The surface this nanobody covers is part helix and part strand, with charged side chains scattered among hydrophobic ones. It belongs to a bacterial transcriptional regulator of the ArsR family.

Target sequence: MMDRSQVEKISKALADETRLMIFEAISGKAEMNCGEIVELRGITPATVSHHLKILQEAGLIECHRSGQFVYSSALRNTIKEYTRALSRMARGGKSSSSRRVSMRGH

Starting nanobody: QVQLVESGGGLVRPGGSLRLSCAASGSISSISSMGWYRQAPGKQRELVARIFAAGVKKYADSVKGRFTISRDNAKNAVYLQMNSLKPEDTAVYYCNAKVSDLDFDEYWGQGTQVTVSS

In silico complex, binder last:
């Protein structure tokens, strides 16, 4: 189960408009090579590497070399667990064991 | 450069347990994830488990519920706790580190033999 520290780290990894766009682009394919990402936004290879590092460290993507090319693919279970954790936190996360909400008119 | 030193392999009966260790040294700030792969004779190397810097974990379906990957940040070490071992788990286990440089290099340990035999 994803804890608050992991949720924080993933949230920080997604907190950049360019990085969100890169994650979305990678998620739309089985794999995407680094050159395709550079062409997509006209950003430098070094800038792409920076964003991929942050996404990979968060466990949102993984990168691997195949021949002369580097490929990225989305780790879909990570985003599923993240959204599940956020939903749990938004519902109060503890309603089943010790807390209830009472609505009474006055 | 990243150097990986593995330990903990051995011979164990079915149902037994082993714990593999992998210590990383060198340019460790560039490591984005570490993991374990295995290769049985005549088979392709396959992912067993991977842990990312953020603590997210990934497992092969065949080991879910039996194996646990963990990290000790103070020692820059990654562990694989292998419980309920089966003969099918017999393989050479390799530690792997992925880095996030321009080439996205990977580094491999030398491997440690795990044999599960009745």
């Amino acid at each position: 189960m994803m804890d608050r520290s992991q949720v924080e780290k993933i949230s920080k990894a997604l907190a950049d408009e360019t990085r969100l766009m890169i994650f979305e682009a990678i998620s739309g394919k089985a794999e995407m090579n680094c050159g395709e990402i550079v062409e997509l936004r006209g950003i430098t290879p070094a800038t792409v590497s920076h964003h991929l590092k942050i996404l990979q460290e968060a466990g949102l993507i993984e990168c691997h070399r195949s021949g002369q090319f580097v490929y990225s693919s989305a780790l879909r279970n990570t985003i599923k667990e993240y959204t599940r954790a956020l939903s749990r936190m938004a519902r109060g996360g503890k309603s089943s064991s010790s807390r209830r909400v009472s609505m009474r008119g006055h | 450069q990243v150097q990986l030193v593995e330990s903990g392999g051995g011979l164990v009966r079915p149902g037994g347990s082993l714990r593999l260790s992998c210590a990383a040294s060198g340019s460790i700030s560039s490591i984005s994830s570490m993991g374990w792969y295995r290769q049985a004779p005549g088979k392709q190397r396959e992912l067993v488990a991977r842990i990312f810097a953020a603590g997210v974990k990934k497992y092969a379906d065949s080991v879910k519920g039996r194996f646990t990957i963990s990290r000790d940040n103070a020692k820059n070490a990654v562990y694989l706790q292998m419980n309920s071992l089966k003969p099918e788990d017999t393989a050479v286990y390799y530690c792997n580190a992925k880095v996030s440089d321009l080439d996205f290099d990977e580094y491999w340990g030398q491997g440690t033999q795990v044999t599960v035999s009745s």

Numbering runs sequentially along each chain, without an antibody scheme. At the start, the binder's CDR1 meets target Q56 and E57, CDR2 reaches from there to target Q6, K9 and L75, and CDR3 spans target S49 to K53 and the strand carrying E62 to R65. All structures and binding outcomes here are computed, not measured. Each candidate is made from the best design so far, the incumbent, and compared with it.

Would A54D leave the nanobody binding the target any differently?

Prediction: Yes, far more weakly. In CDR2, binder A54 rests against target K9 and A58 and forms a backbone hydrogen bond with target E57. With aspartate, the binder cannot be placed reliably. This snug site probably has trouble accepting a larger, charged group, even with a lysine nearby. Alanine stays.

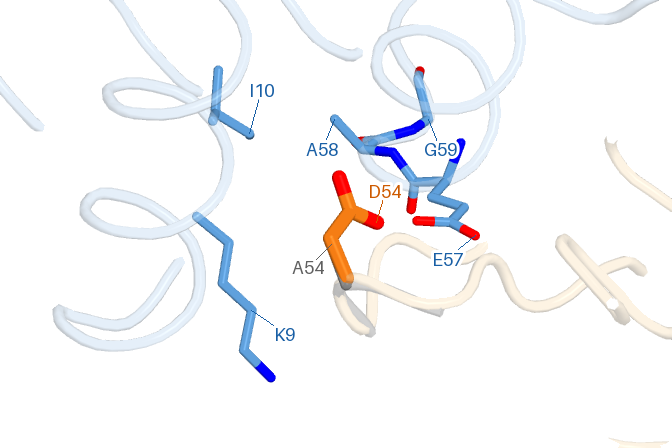
A54D laid onto the earlier pose, with the old side chain gray, the new one orange, and target residues including K9, E57 and A58 blue. Dashes in these pictures mark polar contacts in a single prediction; the text follows the consensus of the predictions, so the two can differ.

True or false: relative to the incumbent, S100K would favor binding.

Prediction: False; it would strongly disfavor binding. Binder S100, in CDR3, touches target K53 and hydrogen-bonds to target Q56. The lysine version yields no dependable model of the complex, so repulsion from target K53 is only a plausible explanation. The edit is dropped.

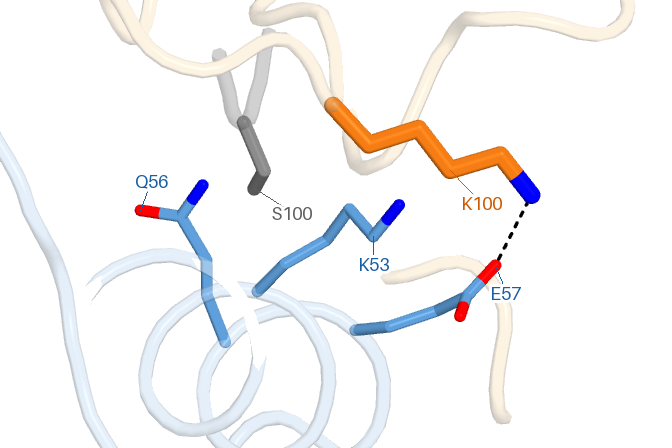
S100K with target K53, Q56 and E57.

What happens to binding if we go with D103G?

Prediction: It improves. In CDR3, binder D103 makes both a salt bridge and a backbone hydrogen bond with target R65, and glycine keeps only the backbone bond. The salt bridge appears dispensable, perhaps because holding aspartate here costs more in lost hydration or loop strain than the pairing repays. This candidate becomes the incumbent.

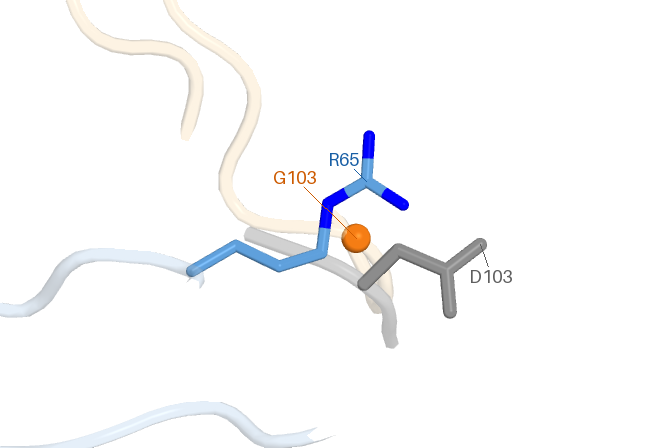
D103G beside target R65.

Is L102E an upgrade?

Prediction: No, more of a sidegrade. Binder L102 in CDR3 only grazes target A46, S49 and V70, while glutamate just brushes target R65. Neither side chain seems engaged enough to matter much, and the incumbent stands.

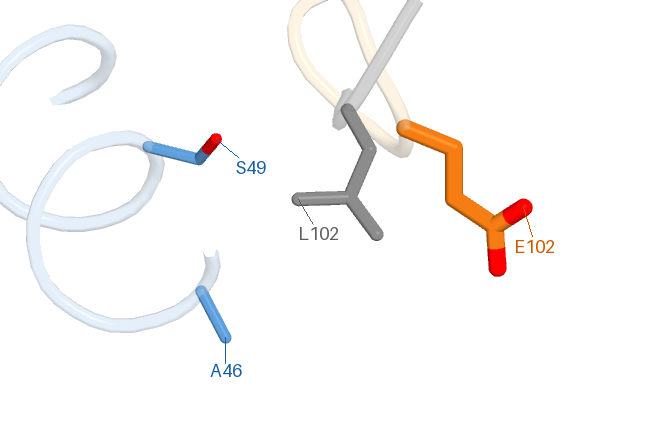
L102E near target A46 and S49.

Do I28T, A53K and L102E together reduce how well the binder holds on?

Prediction: No, the modelled hold becomes firmer. In CDR2, binder K53 keeps alanine's packing and backbone hydrogen bond with target E57 and adds a salt bridge to it. Binder position 28 in CDR1 has no lasting contact before or after, binder E102 again skims target R65, and binder F52 loses its packing on target E62. The new charge pair is an appealing explanation, but its effect is not isolated. All three edits are carried forward.

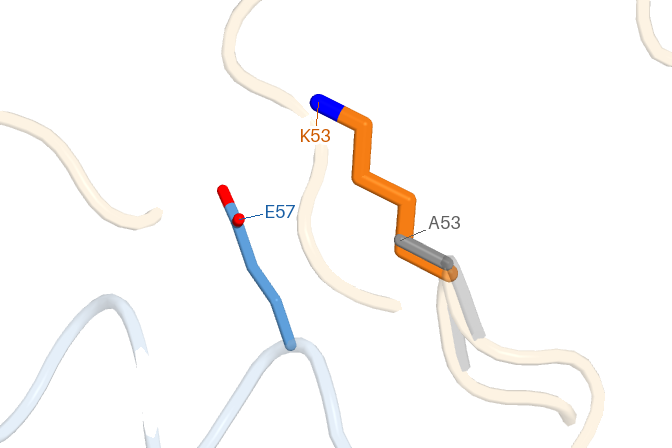
The binder's A53K edit beside target E57.

Would G55V make binding any different from the incumbent's?

Prediction: Yes, much weaker. Binder position 55 in CDR2 hydrogen-bonds to target Q6 through its backbone either way, so the contacts do not explain the loss. The loop may need a backbone shape that is easy for glycine and awkward for branched valine. Glycine is retained.

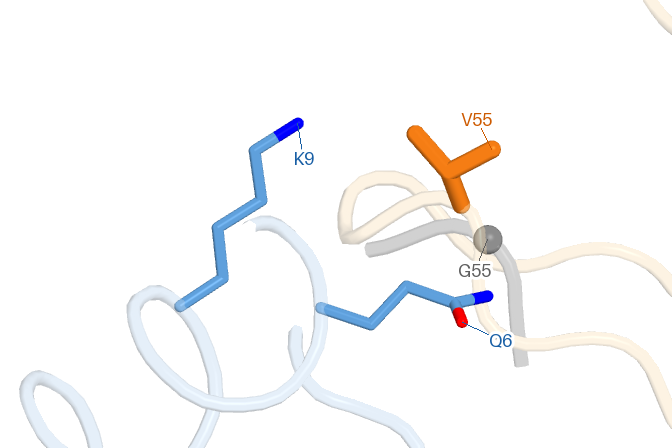
G55V with target Q6 and K9.

True or false: K57I would favor binding.

Prediction: False; binding would be essentially unaffected. Although binder position 57 lies in CDR2, neither lysine nor isoleucine keeps steady contact with the target, which probably makes the lost charge unimportant. The edit is not kept.

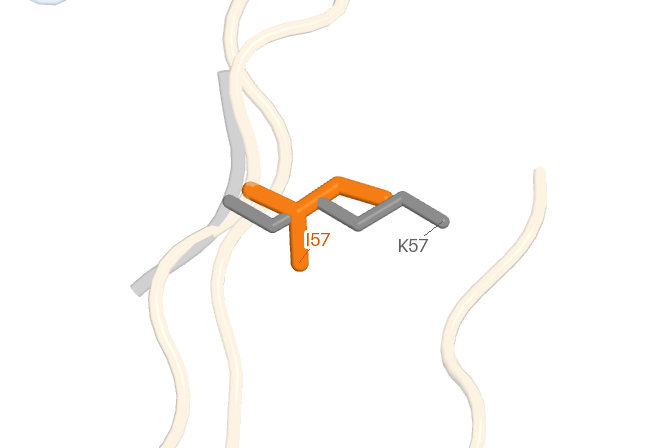
K57I, with no target residue close enough to draw.

What happens to binding with G103S?

Prediction: Nothing really; it is roughly unchanged. Serine preserves the backbone hydrogen bond to target R65, suggesting that glycine's special flexibility is not required. Nearby, binder S100 switches its hydrogen bond from target E57 to Q56, and binder F104 gains packing on target S49. The incumbent keeps G103.

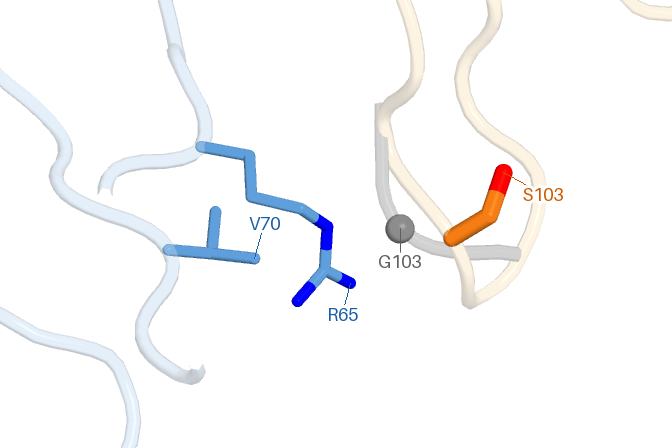
G103S with target R65 and V70.

Is S32Y an upgrade?

Prediction: No, a downgrade. In CDR1, tyrosine keeps serine's hydrogen bond to target Q56 and its packing on Q56 and E57, and adds a hydrogen bond to the target C63 backbone. However, binder K98 loses its own bond to that backbone, and binder K53 and S100 lose hydrogen bonds to target E57. The large ring seems to gain its contact at its neighbors' expense, so serine stays.

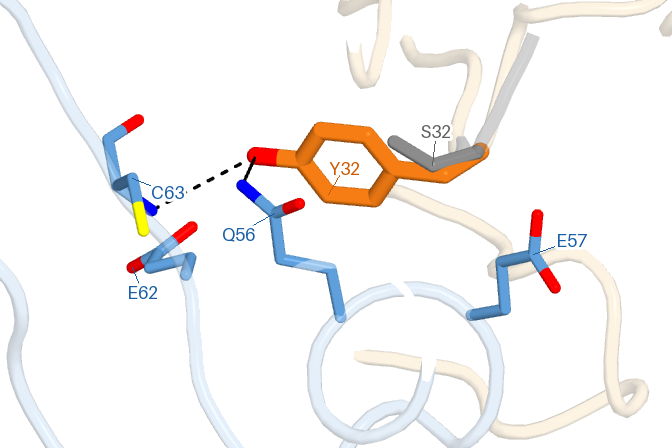
S32Y among target Q56, E57, E62 and C63.

Do F52Y, K53A and F104R together loosen the binder's hold?

Prediction: Yes, the expected hold is greatly reduced. In CDR2, binder Y52 still lies against target G59 and L75 and adds a hydrogen bond to target E62, while binder A53 gives up the salt bridge to target E57. In CDR3, binder F104 covers target L52, K53, C63 and V70, whereas arginine hardly reaches target R65. Binder S32 and S100 also lose hydrogen bonds. Lost hydrophobic packing and charge pairing could both contribute, and none of the edits is kept.

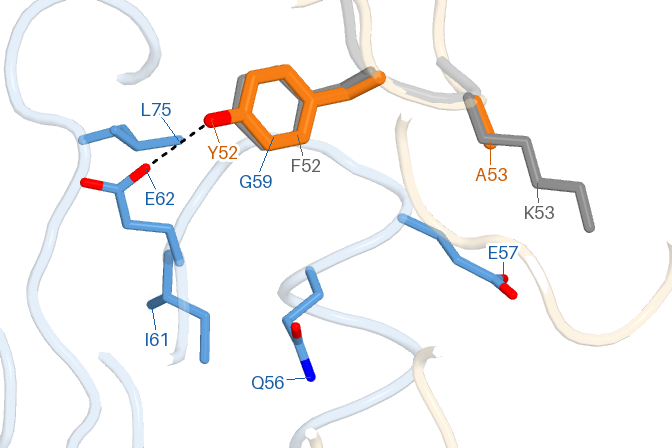
F52Y and K53A with target residues including E57, G59, E62 and L75.

Would K53S, G103L and F104Y leave the nanobody binding any differently?

Prediction: Yes, more weakly. Binder S53 still touches target E57 but loses both the salt bridge and the backbone bond. Binder L103 keeps its backbone bond to target R65, and Y104 retains target C63 and V70 while letting go of target L52 and K53. Binder S32 also parts from target Q56, and binder K98 loses its bond to target C63. These scattered losses cannot be assigned to one edit. The incumbent stands.

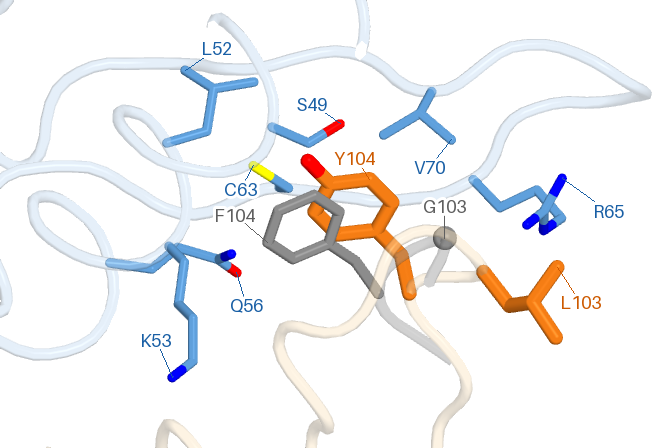
F104Y and G103L with target residues including L52, C63, R65 and V70.

True or false: S32L, F52L and F104R together would favor binding.

Prediction: False; they would disfavor it sharply. The edits replace binder S32 at target Q56 and E57, the F52 ring on target G59 and L75, and the F104 ring around target C63 and V70. No trustworthy arrangement of the complex emerges, so there are no new contacts to interpret. Removing both rings may cost too much packing, though no edit is singled out. All are discarded.

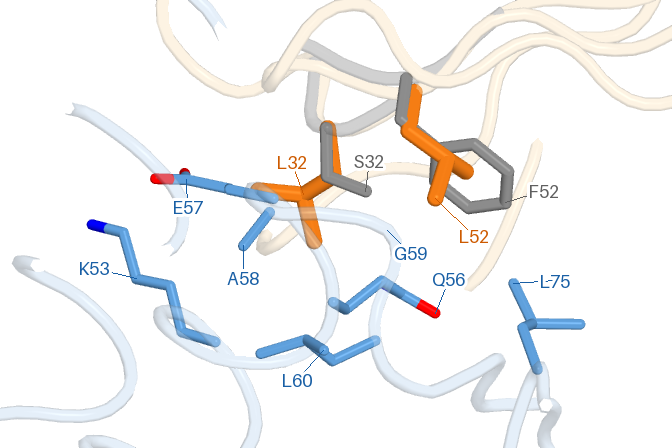
F52L and S32L laid onto the earlier pose, near target Q56, E57, G59 and L75.

What happens if we go with S32D?

Prediction: Binding gets weaker. Aspartate preserves serine's contacts with target Q56 and E57 but puts a negative charge close to that glutamate. Binder S100 loses its hydrogen bond to target E57, while binder F52 gains packing on target Q56. Repulsion between the acids is the likely problem, and the edit is dropped.

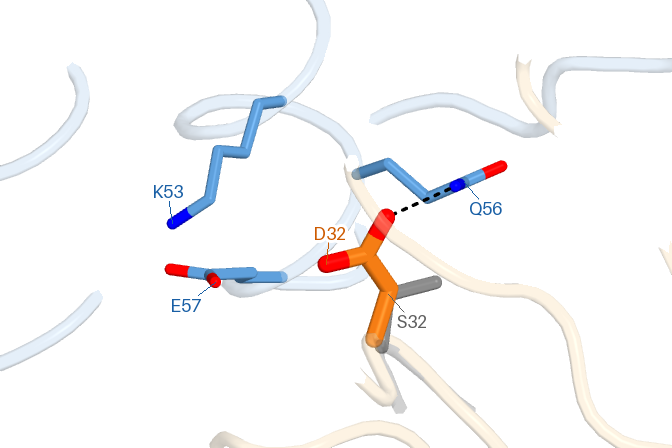
S32D with target K53, Q56 and E57.

Is S100Y an upgrade?

Prediction: Yes, an upgrade. Binder S100 touches target K53 and hydrogen-bonds to target E57, whereas tyrosine spreads across target S49, L52, K53 and C63. Binder F104 trades packing on target L52 for H64 and takes over the backbone bond to target R65 from binder G103. Binder S32 loses its hydrogen bond to target Q56. Fitting a ring between helix and strand appears to outweigh the lost polar contacts, and Y100 joins the incumbent.

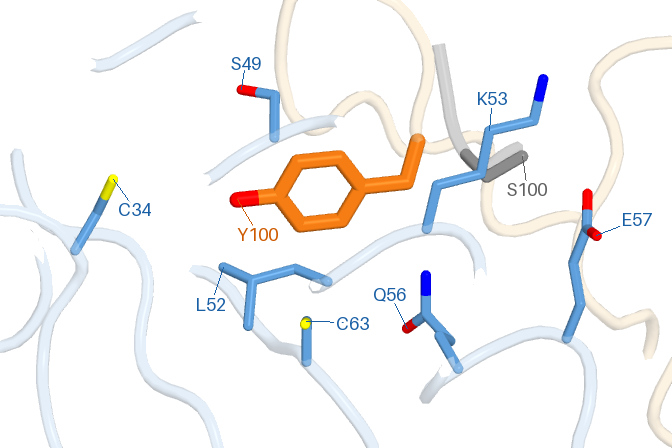
S100Y among target residues including S49, L52, K53 and C63.

With Y100 in place, does K57I reduce the binder's hold?

Prediction: No, the computed hold is about the same. Binder position 57 again makes no sustained contact with either side chain, consistent with a position outside the working interface. Lysine stays.

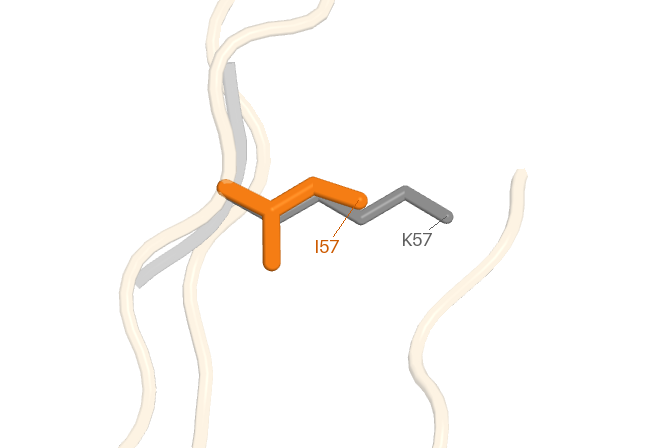
K57I, with no target residue within drawing distance.

Would K58Y, Y100R and D101G leave the nanobody binding any differently?

Prediction: Yes, more weakly. In CDR2, binder Y58 lies on target L75 and N77 but lacks lysine's salt bridge to target E62. Binder R100 exchanges the ring's broad packing for a salt bridge to target E57, and binder G101 makes a backbone bond to target K53 where aspartate only grazed target S49. The whole binder shifts, bringing its framework Y37 onto target E62 and H64, while its S32 loses its packing and its K53 loses the backbone bond to target E57. The new contacts apparently fail to compensate, though the edits' shares are unknown. The incumbent is unchanged.

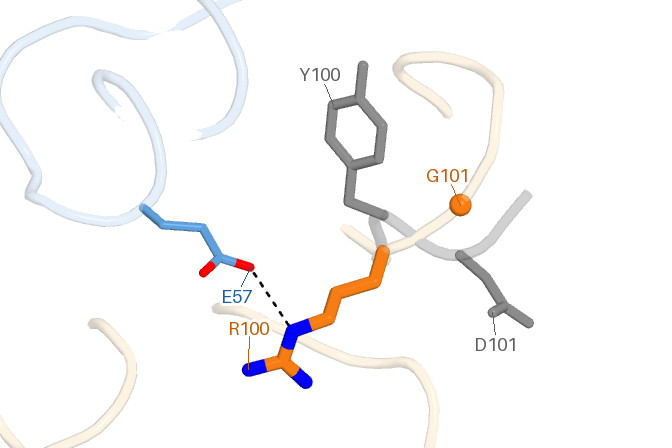
Y100R and D101G near target E57, with the old binder laid onto the new pose.

True or false: relative to the incumbent, S32T would favor binding.

Prediction: True. Threonine sits against target Q56 and E57 just as serine does. Elsewhere, binder Y100 gains packing on target Q56, and binder E102 gains a backbone hydrogen bond to target S49. The extra methyl group may settle the fit without adding charge or much bulk. T32 is carried forward.

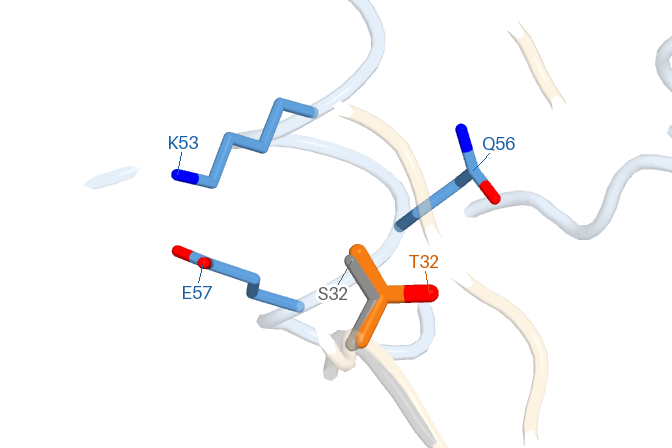
S32T with target K53, Q56 and E57.

What happens to binding with A54K?

Prediction: It gets much weaker. Lysine keeps alanine's packing on target K9 and A58 and its backbone bond to target E57, and adds packing on E57, so the contacts alone do not account for the drop. Since aspartate also fares badly here, crowding or the cost of burying a charge is a likelier cause than the sign of that charge. Alanine stays.

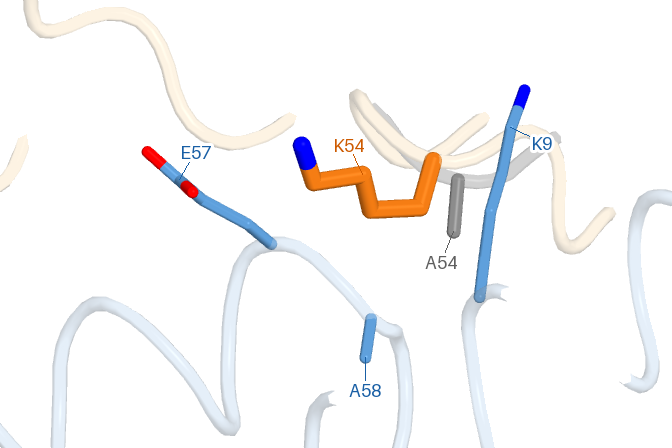
A54K with target K9, E57 and A58.

The best design overall is the S32T candidate, which carries I28T, S32T, A53K, S100Y, L102E and D103G. It is predicted to bind far better than the starting nanobody, and its interface is modelled with confidence.

Final sequence: QVQLVESGGGLVRPGGSLRLSCAASGSTSSITSMGWYRQAPGKQRELVARIFKAGVKKYADSVKGRFTISRDNAKNAVYLQMNSLKPEDTAVYYCNAKVYDEGFDEYWGQGTQVTVSS

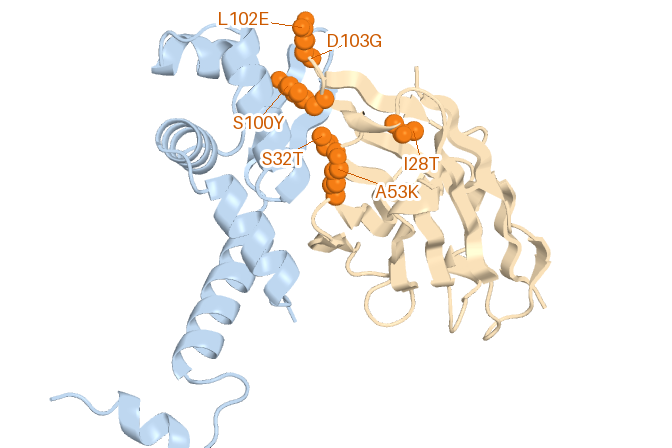
The final complex, with the target pale blue, the binder pale orange, and side chains that differ from the start as orange spheres.

What does this target want from a binder?

The predictions favor aromatic rings on its hydrophobic patches: binder Y100 between target L52 and C63, F104 on target C63, H64 and V70, and F52 on target G59 and L75. Of these, only Y100 is supported by an edit made alone. Binder lysines meet the target's acids, K53 pairing with E57, and K58 and K98 with E62. Small residues are favored elsewhere in the binder: threonine at 32, alanine at 54, glycine at 55, and glycine or serine at 103. Binder positions 57 and 102 tolerate the substitutions tried.

The same predictions argue against tyrosine or an acid at binder position 32, larger charged residues at 54, valine at 55, and positive charge at 100. Combinations that replace binder F104 also fare poorly, so keeping that ring is the safer choice.